# Side-chain substitutions in a minibinder against a MarR family regulator

A tyrosine on a helix of the target, a MarR family transcriptional regulator from Enterobacteriaceae, met both a strand and a helix of an 81-residue minibinder. All structures and binding effects described here were computed, and none is an experimental finding.

Target sequence: MVKPTEEEVITLLEYHGNCMTYQLANLIFANRFYQNPVTTSQVLRLMKKMEAAGKVKRVKSAYAVMICWALTTKEAV

Starting binder: SERFLKETEKLLKAAAKEYIAADPAYEGIVLAIRLFSRDGKLYVKINGREYPLLPVPGEDEQARAFLLYQGMSVVRDILEN

The predicted pose of the binder on its target:
């Protein structure tokens, strides 16, 4: 089992924009050419770690109770 | 096709039921699940909410496995959030 990585998540959020956790799991699996799937649980744990480090933030989704993730933009101060 | 989606929907419903039954924390949870296509895009609808999915290449066993995987990713996200 190959865990999701921060690099995979950052690349996907840069390319696709904001994603829900399940969307990241699906994209990671597709980007691994349908090999070494991850679970939504594994991605959620990684996203919480990245959130605590200030690398991602939660944003509102109008049609889902699910968490939607965005890269934390380096603040223009 | 509608038949491909309907067959995969049956598998997804069975997989979700098994997943829920395996964990006492989910006791009593029922998910109303549908797979459908609209305007060339794939969706899973669970308890009245529609969740977009990635396209699948064709309608073979590999495509069905990927569609089933995506449906279960949504199920897991709902249950774990």
């Amino acid at each position: 089992m190959v865990k999701p990585t921060e690099e995979e998540v950052i690349t996907l959020l840069e390319y696709h924009g904001n994603c829900m956790t399940y969307q990241l799991a699906n994209l990671i699996f597709a980007n691994r050419f349908y090999q070494n799937p991850v679970t939504t649980s594994q991605v959620l744990r990684l996203m919480k770690k990245m959130e605590a480090a200030g690398k991602v933030k939660r944003v509102k989704s109008a049609y889902a109770v699910m968490i939607c993730w965005a890269l934390t933009t380096k603040e223009a101060v | 096709s509608e038949r491909f989606l309907k067959e995969t929907e049956k598998l997804l419903k069975a997989a979700a039921k098994e997943y829920i039954a395996a964990d006492p924390a989910y006791e009593g949870i029922v998910l109303a699940i549908r797979l459908f296509s609209r305007d060339g895009k794939l969706y899973v609808k669970i308890n009245g909410r529609e969740y977009p999915l990635l396209p699948v290449p064709g309608e073979d066993e590999q495509a069905r496995a990927f569609l089933l995987y995506q449906g279960m990713s949504v199920v897991r996200d709902i249950l774990e959030n």

That tyrosine, Y22, lay against the binder's third strand and second helix. The binder helix also reached target N26, F29 and Y34, the stretch from P37 to S41, and the loop residue M66. Each trial altered the parent sequence, meaning the best design up to that point.

## Trial 1: L54->K and R76->Y

Together, L54->K and R76->Y were predicted to destabilize the complex greatly. The binder's loop leucine had rested against target N26 and L27, and its helix arginine against T39. The variant could not be placed reliably, so its contacts were unknown, and the parent sequence stayed.

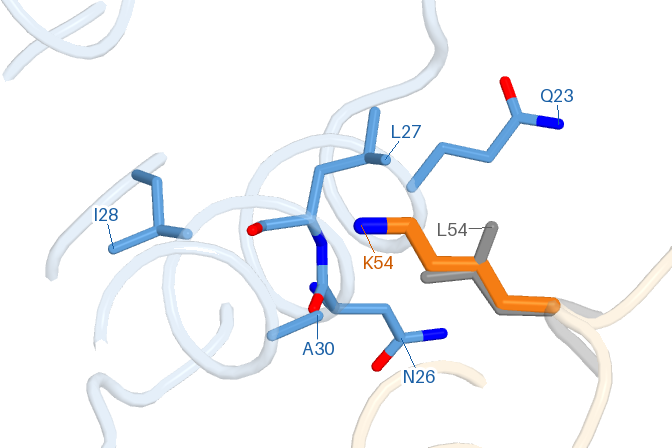
L54->K laid onto the earlier pose, with the old side chain gray, the new one orange and target residues including N26 and L27 blue. Each close-up shows one of several predicted models, with close polar atoms joined by dashes; a bond that most other predictions lack is treated as absent in the text.

## Trial 2: Q70->H and S73->N

The variant with Q70->H and S73->N was predicted to bind tighter than the parent sequence. Both helix positions kept hydrogen bonds to target N26, while N73 added bonds to target T40 and the backbone of V38 and T40. An amide reaches farther than a hydroxyl and plausibly bridged these polar groups better, although this trial did not separate the substitutions.

Elsewhere, binder P55 gained a backbone hydrogen bond to target Y34, and binder Y69 lost contact with target A25 and N26. Both substitutions were carried forward.

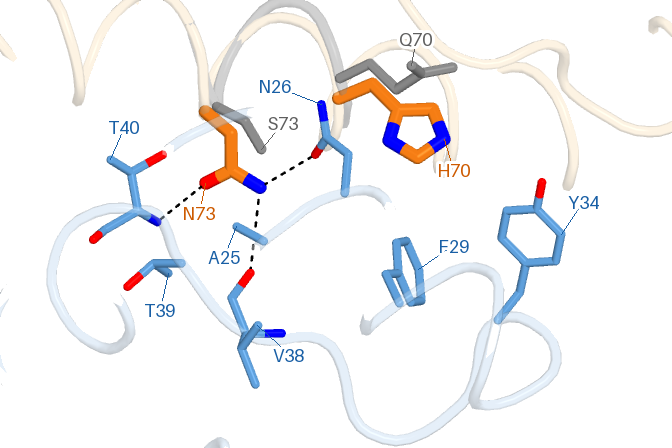
Q70->H and S73->N beside target N26, V38, T39 and T40.

## Trial 3: I78->W and E80->N

Predicted binding after I78->W and E80->N was worse than that of the parent sequence. Tryptophan still lay against target M66, but the shorter asparagine lost the glutamate's hydrogen bond to target S41. Binder H70 also lost its side-chain bond to target N26. Either helix substitution could have been responsible.

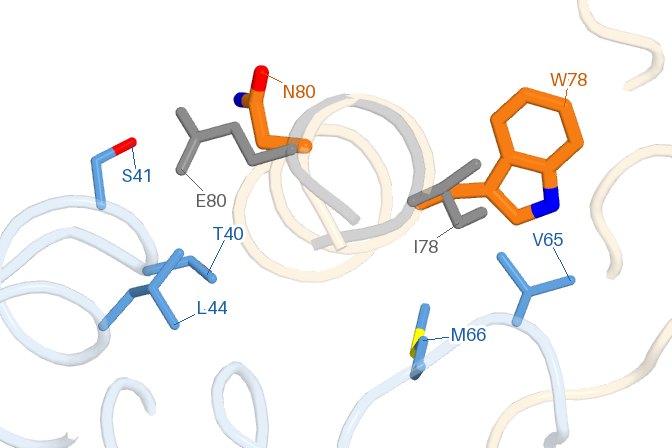
I78->W and E80->N with target S41, L44 and M66.

## Trial 4: P52->E and N73->S

The pair P52->E and N73->S was computed to be strongly unfavorable. The backbone of binder P52 had bonded to target Y22, and binder N73 had linked target N26, V38 and T40. Serine probably could not span those groups, but no dependable structure emerged to show it.

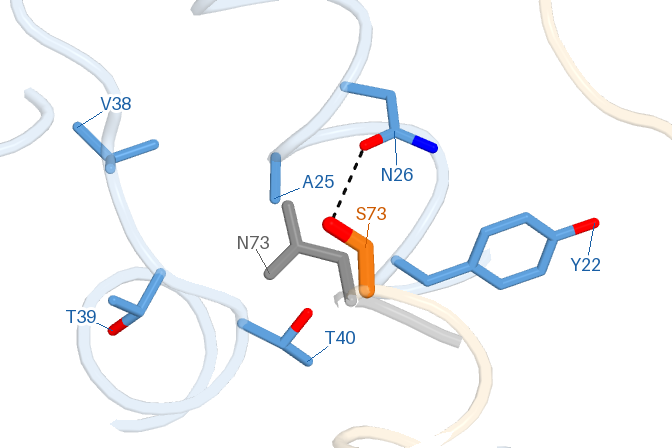
N73->S among target N26, V38 and T40.

## Trial 5: E50->W and D77->W

As for E50->W and D77->W, the binder ended up with far worse predicted binding and no settled position. Its E50 had made a backbone hydrogen bond to target Y63. Its D77 had bonded to the backbone of target Y22 while nestling against T40 and M66, a space that may have been too tight for an indole ring.

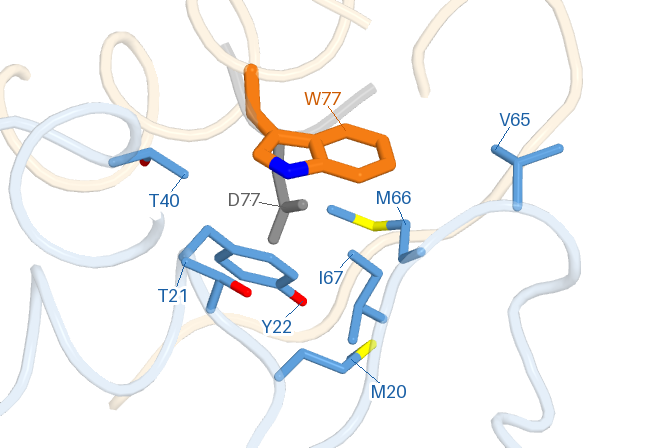
D77->W near target Y22, T40 and M66.

## Trial 6: E50->K and L54->R

The modelled outcome of E50->K and L54->R was a much less stable complex, of uncertain geometry. One substitution reversed a charge on the strand near target Y63, and the other put a charge beside target L27. As in trial 1, losing a nonpolar contact at binder position 54 was a plausible but unisolated cause.

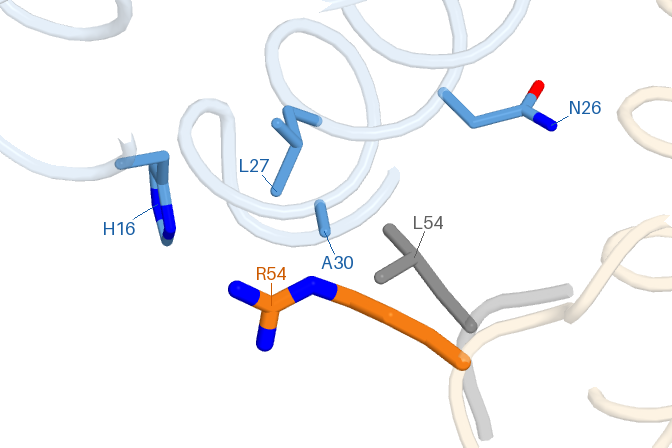
L54->R laid onto the earlier pose, beside target N26, L27 and A30.

## Trial 7: R49->L and L54->S

Against the parent sequence, the variant with R49->L and L54->S was expected to bind far more weakly. Binder R49 had only brushed target A62 to A64, and leucine made no lasting contact. Serine at 54 scarcely reached target N26 and L27, again suggesting a need for nonpolar bulk.

The binder's helix contacts changed too: Y69 gained bonds to the backbone of target V38 and T39, H70 met target F29, and N73 lost its bond to target V38.

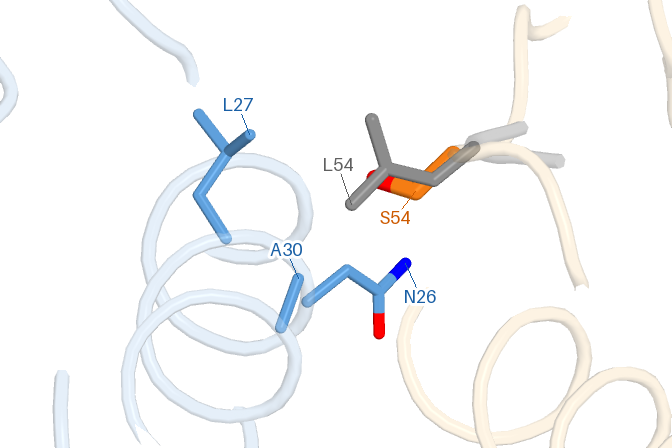
L54->S with target N26, L27 and A30.

## Trial 8: V74->A and D77->E

Computed binding after V74->A and D77->E was far worse than that of the parent sequence. Alanine still touched target Y22, and the longer glutamate additionally reached target T21 and the backbone of I67. However, binder Y51 left target Y22, and binder P55 and H70 lost hydrogen bonds. Resizing these helix side chains may have disturbed the surrounding fit.

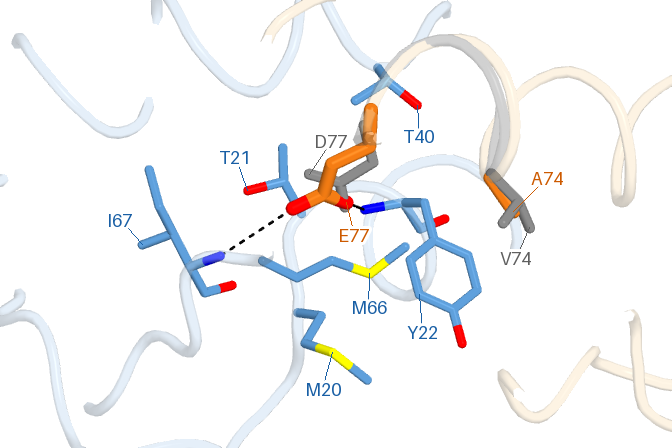
V74->A and D77->E with target T21, Y22, M66 and I67.

## Trial 9: I78->K

I78->K was unfavorable in the prediction. Isoleucine, near the end of the binder helix, had packed against target M66, whereas lysine only grazed V65 and M66. A branched hydrocarbon probably suited this nonpolar target loop better than a flexible, charged chain.

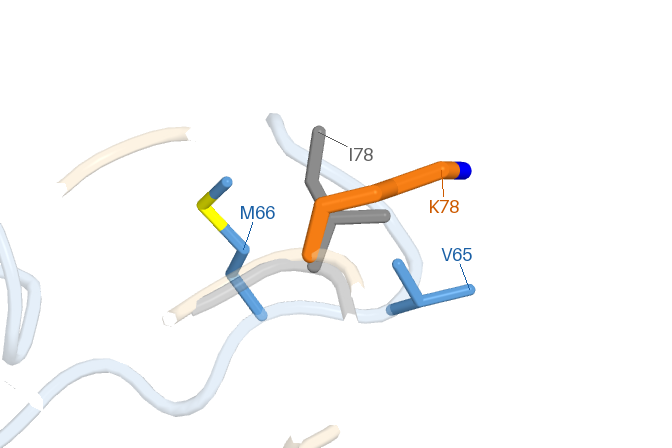
I78->K beside target V65 and M66.

## Trial 10: N81->Y

With N81->Y, the binder was predicted to end up binding far worse. Its terminal asparagine had rested on target I67. Tyrosine kept that contact, spread over target V65 and M66, and bonded to the backbone of A64, while binder D77 gained a bond to the backbone of target T21. These added contacts did not explain the decline.

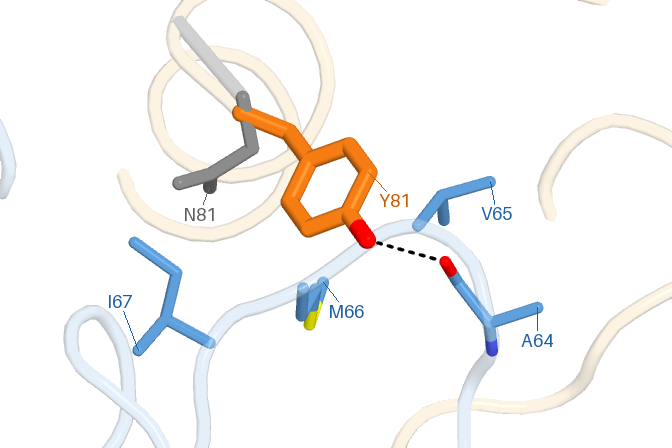
N81->Y along target A64, V65, M66 and I67.

## Trial 11: N73->S and I78->V

Combining N73->S with I78->V greatly destabilized the modelled complex, leaving no trustworthy arrangement to inspect. Both substitutions shortened helix side chains, removing the amide that had bonded to target N26 and T40 and trimming the hydrocarbon against target M66. Their shares of the loss could not be separated.

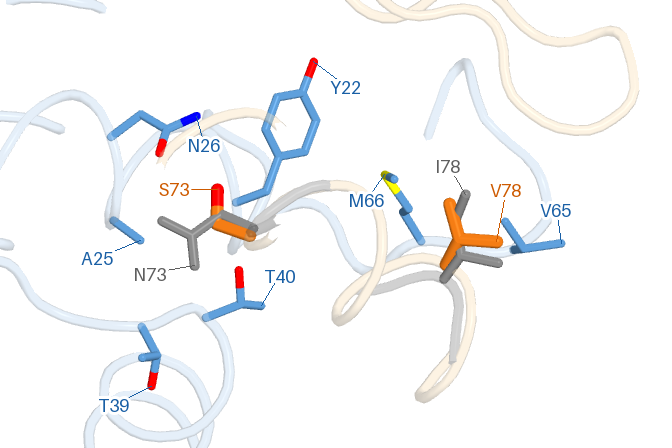
N73->S and I78->V laid onto the earlier pose, with target N26, T40 and M66.

## Trial 12: N73->S and R76->A

The variant with N73->S and R76->A was predicted to bind much more weakly than the parent sequence. Binder N73 and R76, about a helical turn apart, had both leaned on target T39. Smaller side chains may have left that threonine uncovered, though the variant's placement was too uncertain to tell.

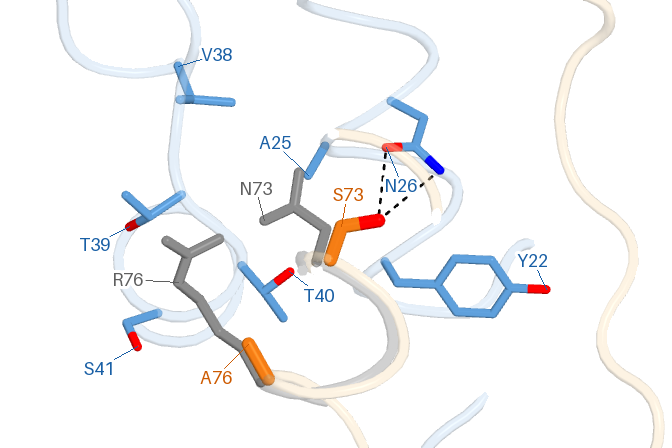
N73->S and R76->A near target N26, T39 and T40.

## Trial 13: N81->M

Expected binding after N81->M fell far below that of the parent sequence. Methionine lay on target V65 and M66 instead of I67, and binder H70 lost its side-chain bond to target N26. Together with the tyrosine result, this suggested that larger, less polar side chains fitted poorly at the binder's terminus, whether or not they reached target I67.

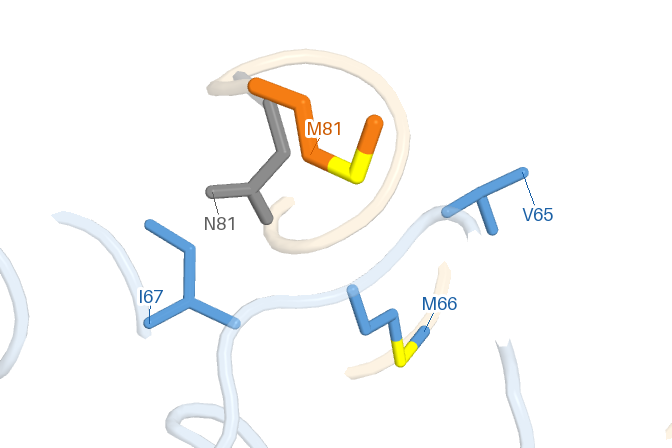
N81->M with target V65, M66 and I67.

## Trial 14: Y69->R

Y69->R was modelled as highly unfavorable. From the binder helix, tyrosine had covered target F29, P37 and V38. Arginine kept F29 and P37 but missed V38, and binder P55 lost its backbone bond to target Y34. A broad aromatic ring probably matched this nonpolar patch better than a charged side chain.

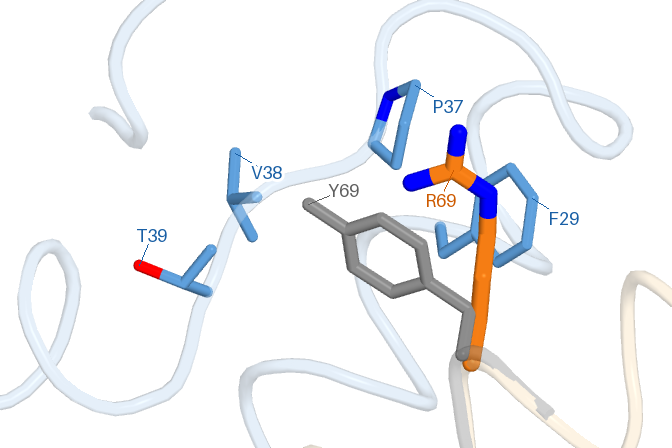
Y69->R against target F29, P37 and V38.

## Trial 15: P52->V

As for P52->V, the binder ended up with worse predicted binding. The backbone hydrogen bond to target Y22 survived, so the contacts offered no explanation. Proline restricts backbone rotation and may have helped hold this part of the binder's strand in shape.

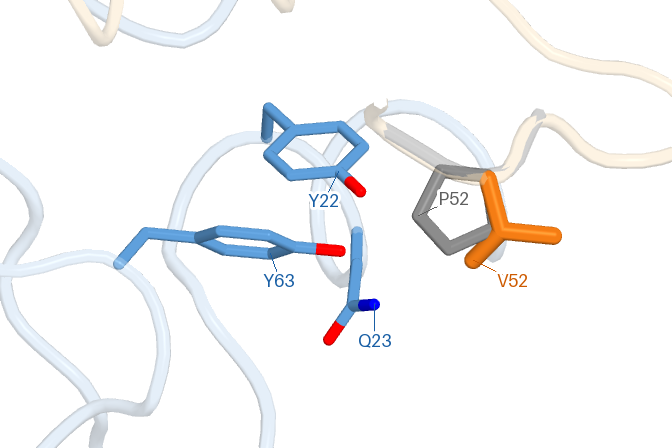
P52->V beside target Y22, Q23 and Y63.

## Trial 16: Y51->M and H70->N

The computed outcome of Y51->M and H70->N was a large loss of complex stability. On the strand, methionine retained target Y63 and M66 but gave up Y22. On the helix, asparagine kept the backbone hydrogen bond to target N26 but lacked histidine's side-chain bond. Each substitution removed a ring, and either could have mattered.

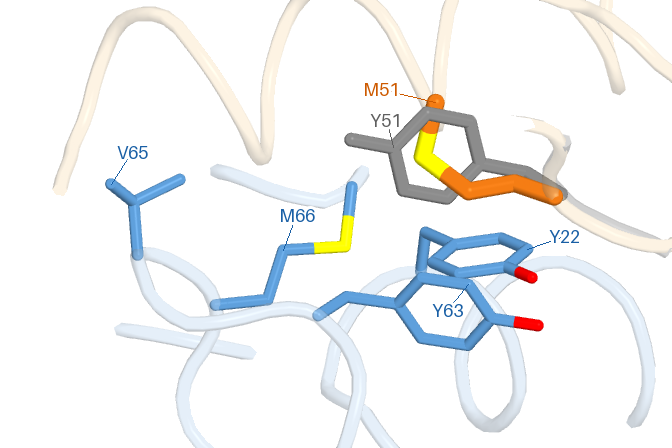
Y51->M among target Y22, Y63 and M66.

## Trial 17: N73->S

With N73->S alone, the variant was predicted to bind far more weakly than the parent sequence and had no reliable position on the target. This isolated the asparagine, whose bridging of target N26, V38 and T40 likely anchored the binder helix. Serine had been accommodated alongside Q70 in the starting binder, so the size of the penalty may have depended on binder H70.

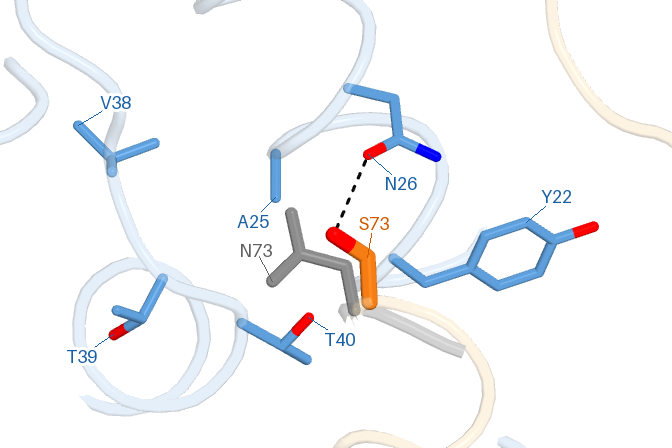
N73->S with target N26, V38, T39 and T40.

## Trial 18: P57->I

P57->I was predicted to be strongly unfavorable. The proline had rested against target Y34, and the variant yielded no credible bound arrangement. Because isoleucine is also nonpolar, the loss may have reflected the shape that proline gave the binder loop.

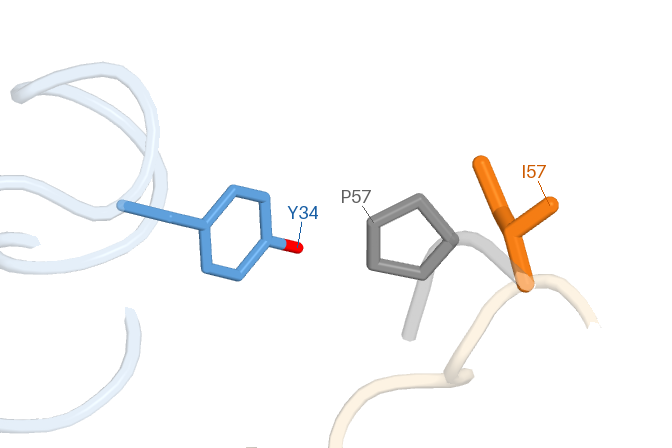
P57->I beside target Y34.

## Trial 19: F66->R

After F66->R, the binder ended up with far better predicted binding. Arginine lay against target F29 and Y34, as phenylalanine had. Binder V56 gained packing against target Y34 and binder H70 against target F29, although the backbone bond from binder P55 and the side-chain bond from H70 were lost.

A guanidinium group can interact favorably with aromatic faces while remaining partly hydrated, which may explain the gain at this helix position. The substitution was carried forward.

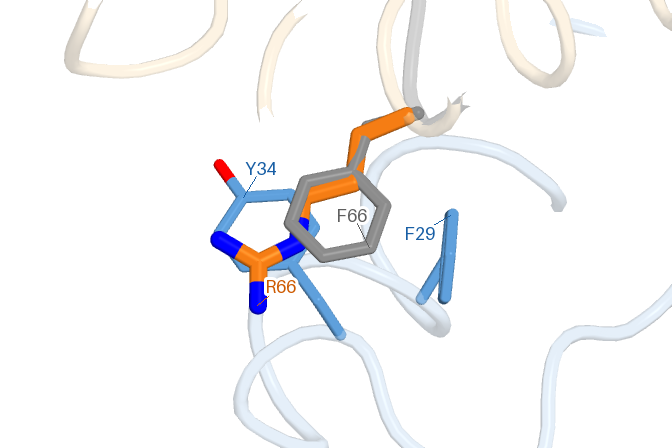
F66->R with target F29 and Y34.

## What the target wants from a binder

The best design carried Q70->H, S73->N and F66->R, and its predicted binding was far better than that of the starting binder.

Final binder: SERFLKETEKLLKAAAKEYIAADPAYEGIVLAIRLFSRDGKLYVKINGREYPLLPVPGEDEQARARLLYHGMNVVRDILEN

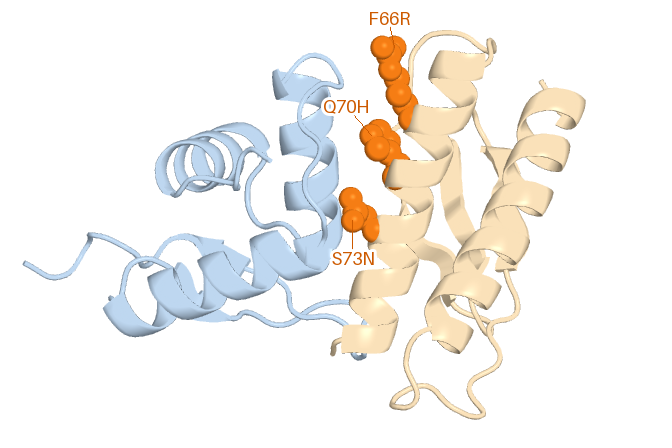
The whole final complex, with the target pale blue, the binder pale orange and the side chains from Q70->H, S73->N and F66->R as orange spheres.

The predictions favored a binder helix with a polar center and well-packed flanks. Single substitutions supported asparagine at 73 for target N26, V38 and T40; arginine at 66 for target F29 and Y34; tyrosine at 69 for target F29, P37 and V38; and nonpolar isoleucine at 78 for target M66. Outside the helix, they supported the binder's prolines at 52 and 57 and its small, polar N81.

Paired substitutions gave less certain support to binder L54 against target L27, Y51 against the target loop bearing M66, H70 beside target N26, V74 and D77 at target Y22, and E80 at target S41.

The predictions disfavored shortening binder N73, replacing those prolines, enlarging the terminal residue and placing positive charge at 69 or 78, and probably any polar residue at 54. Added contacts alone did not ensure better predicted binding, which appeared to depend on each side chain suiting the size and chemistry of its patch of the target.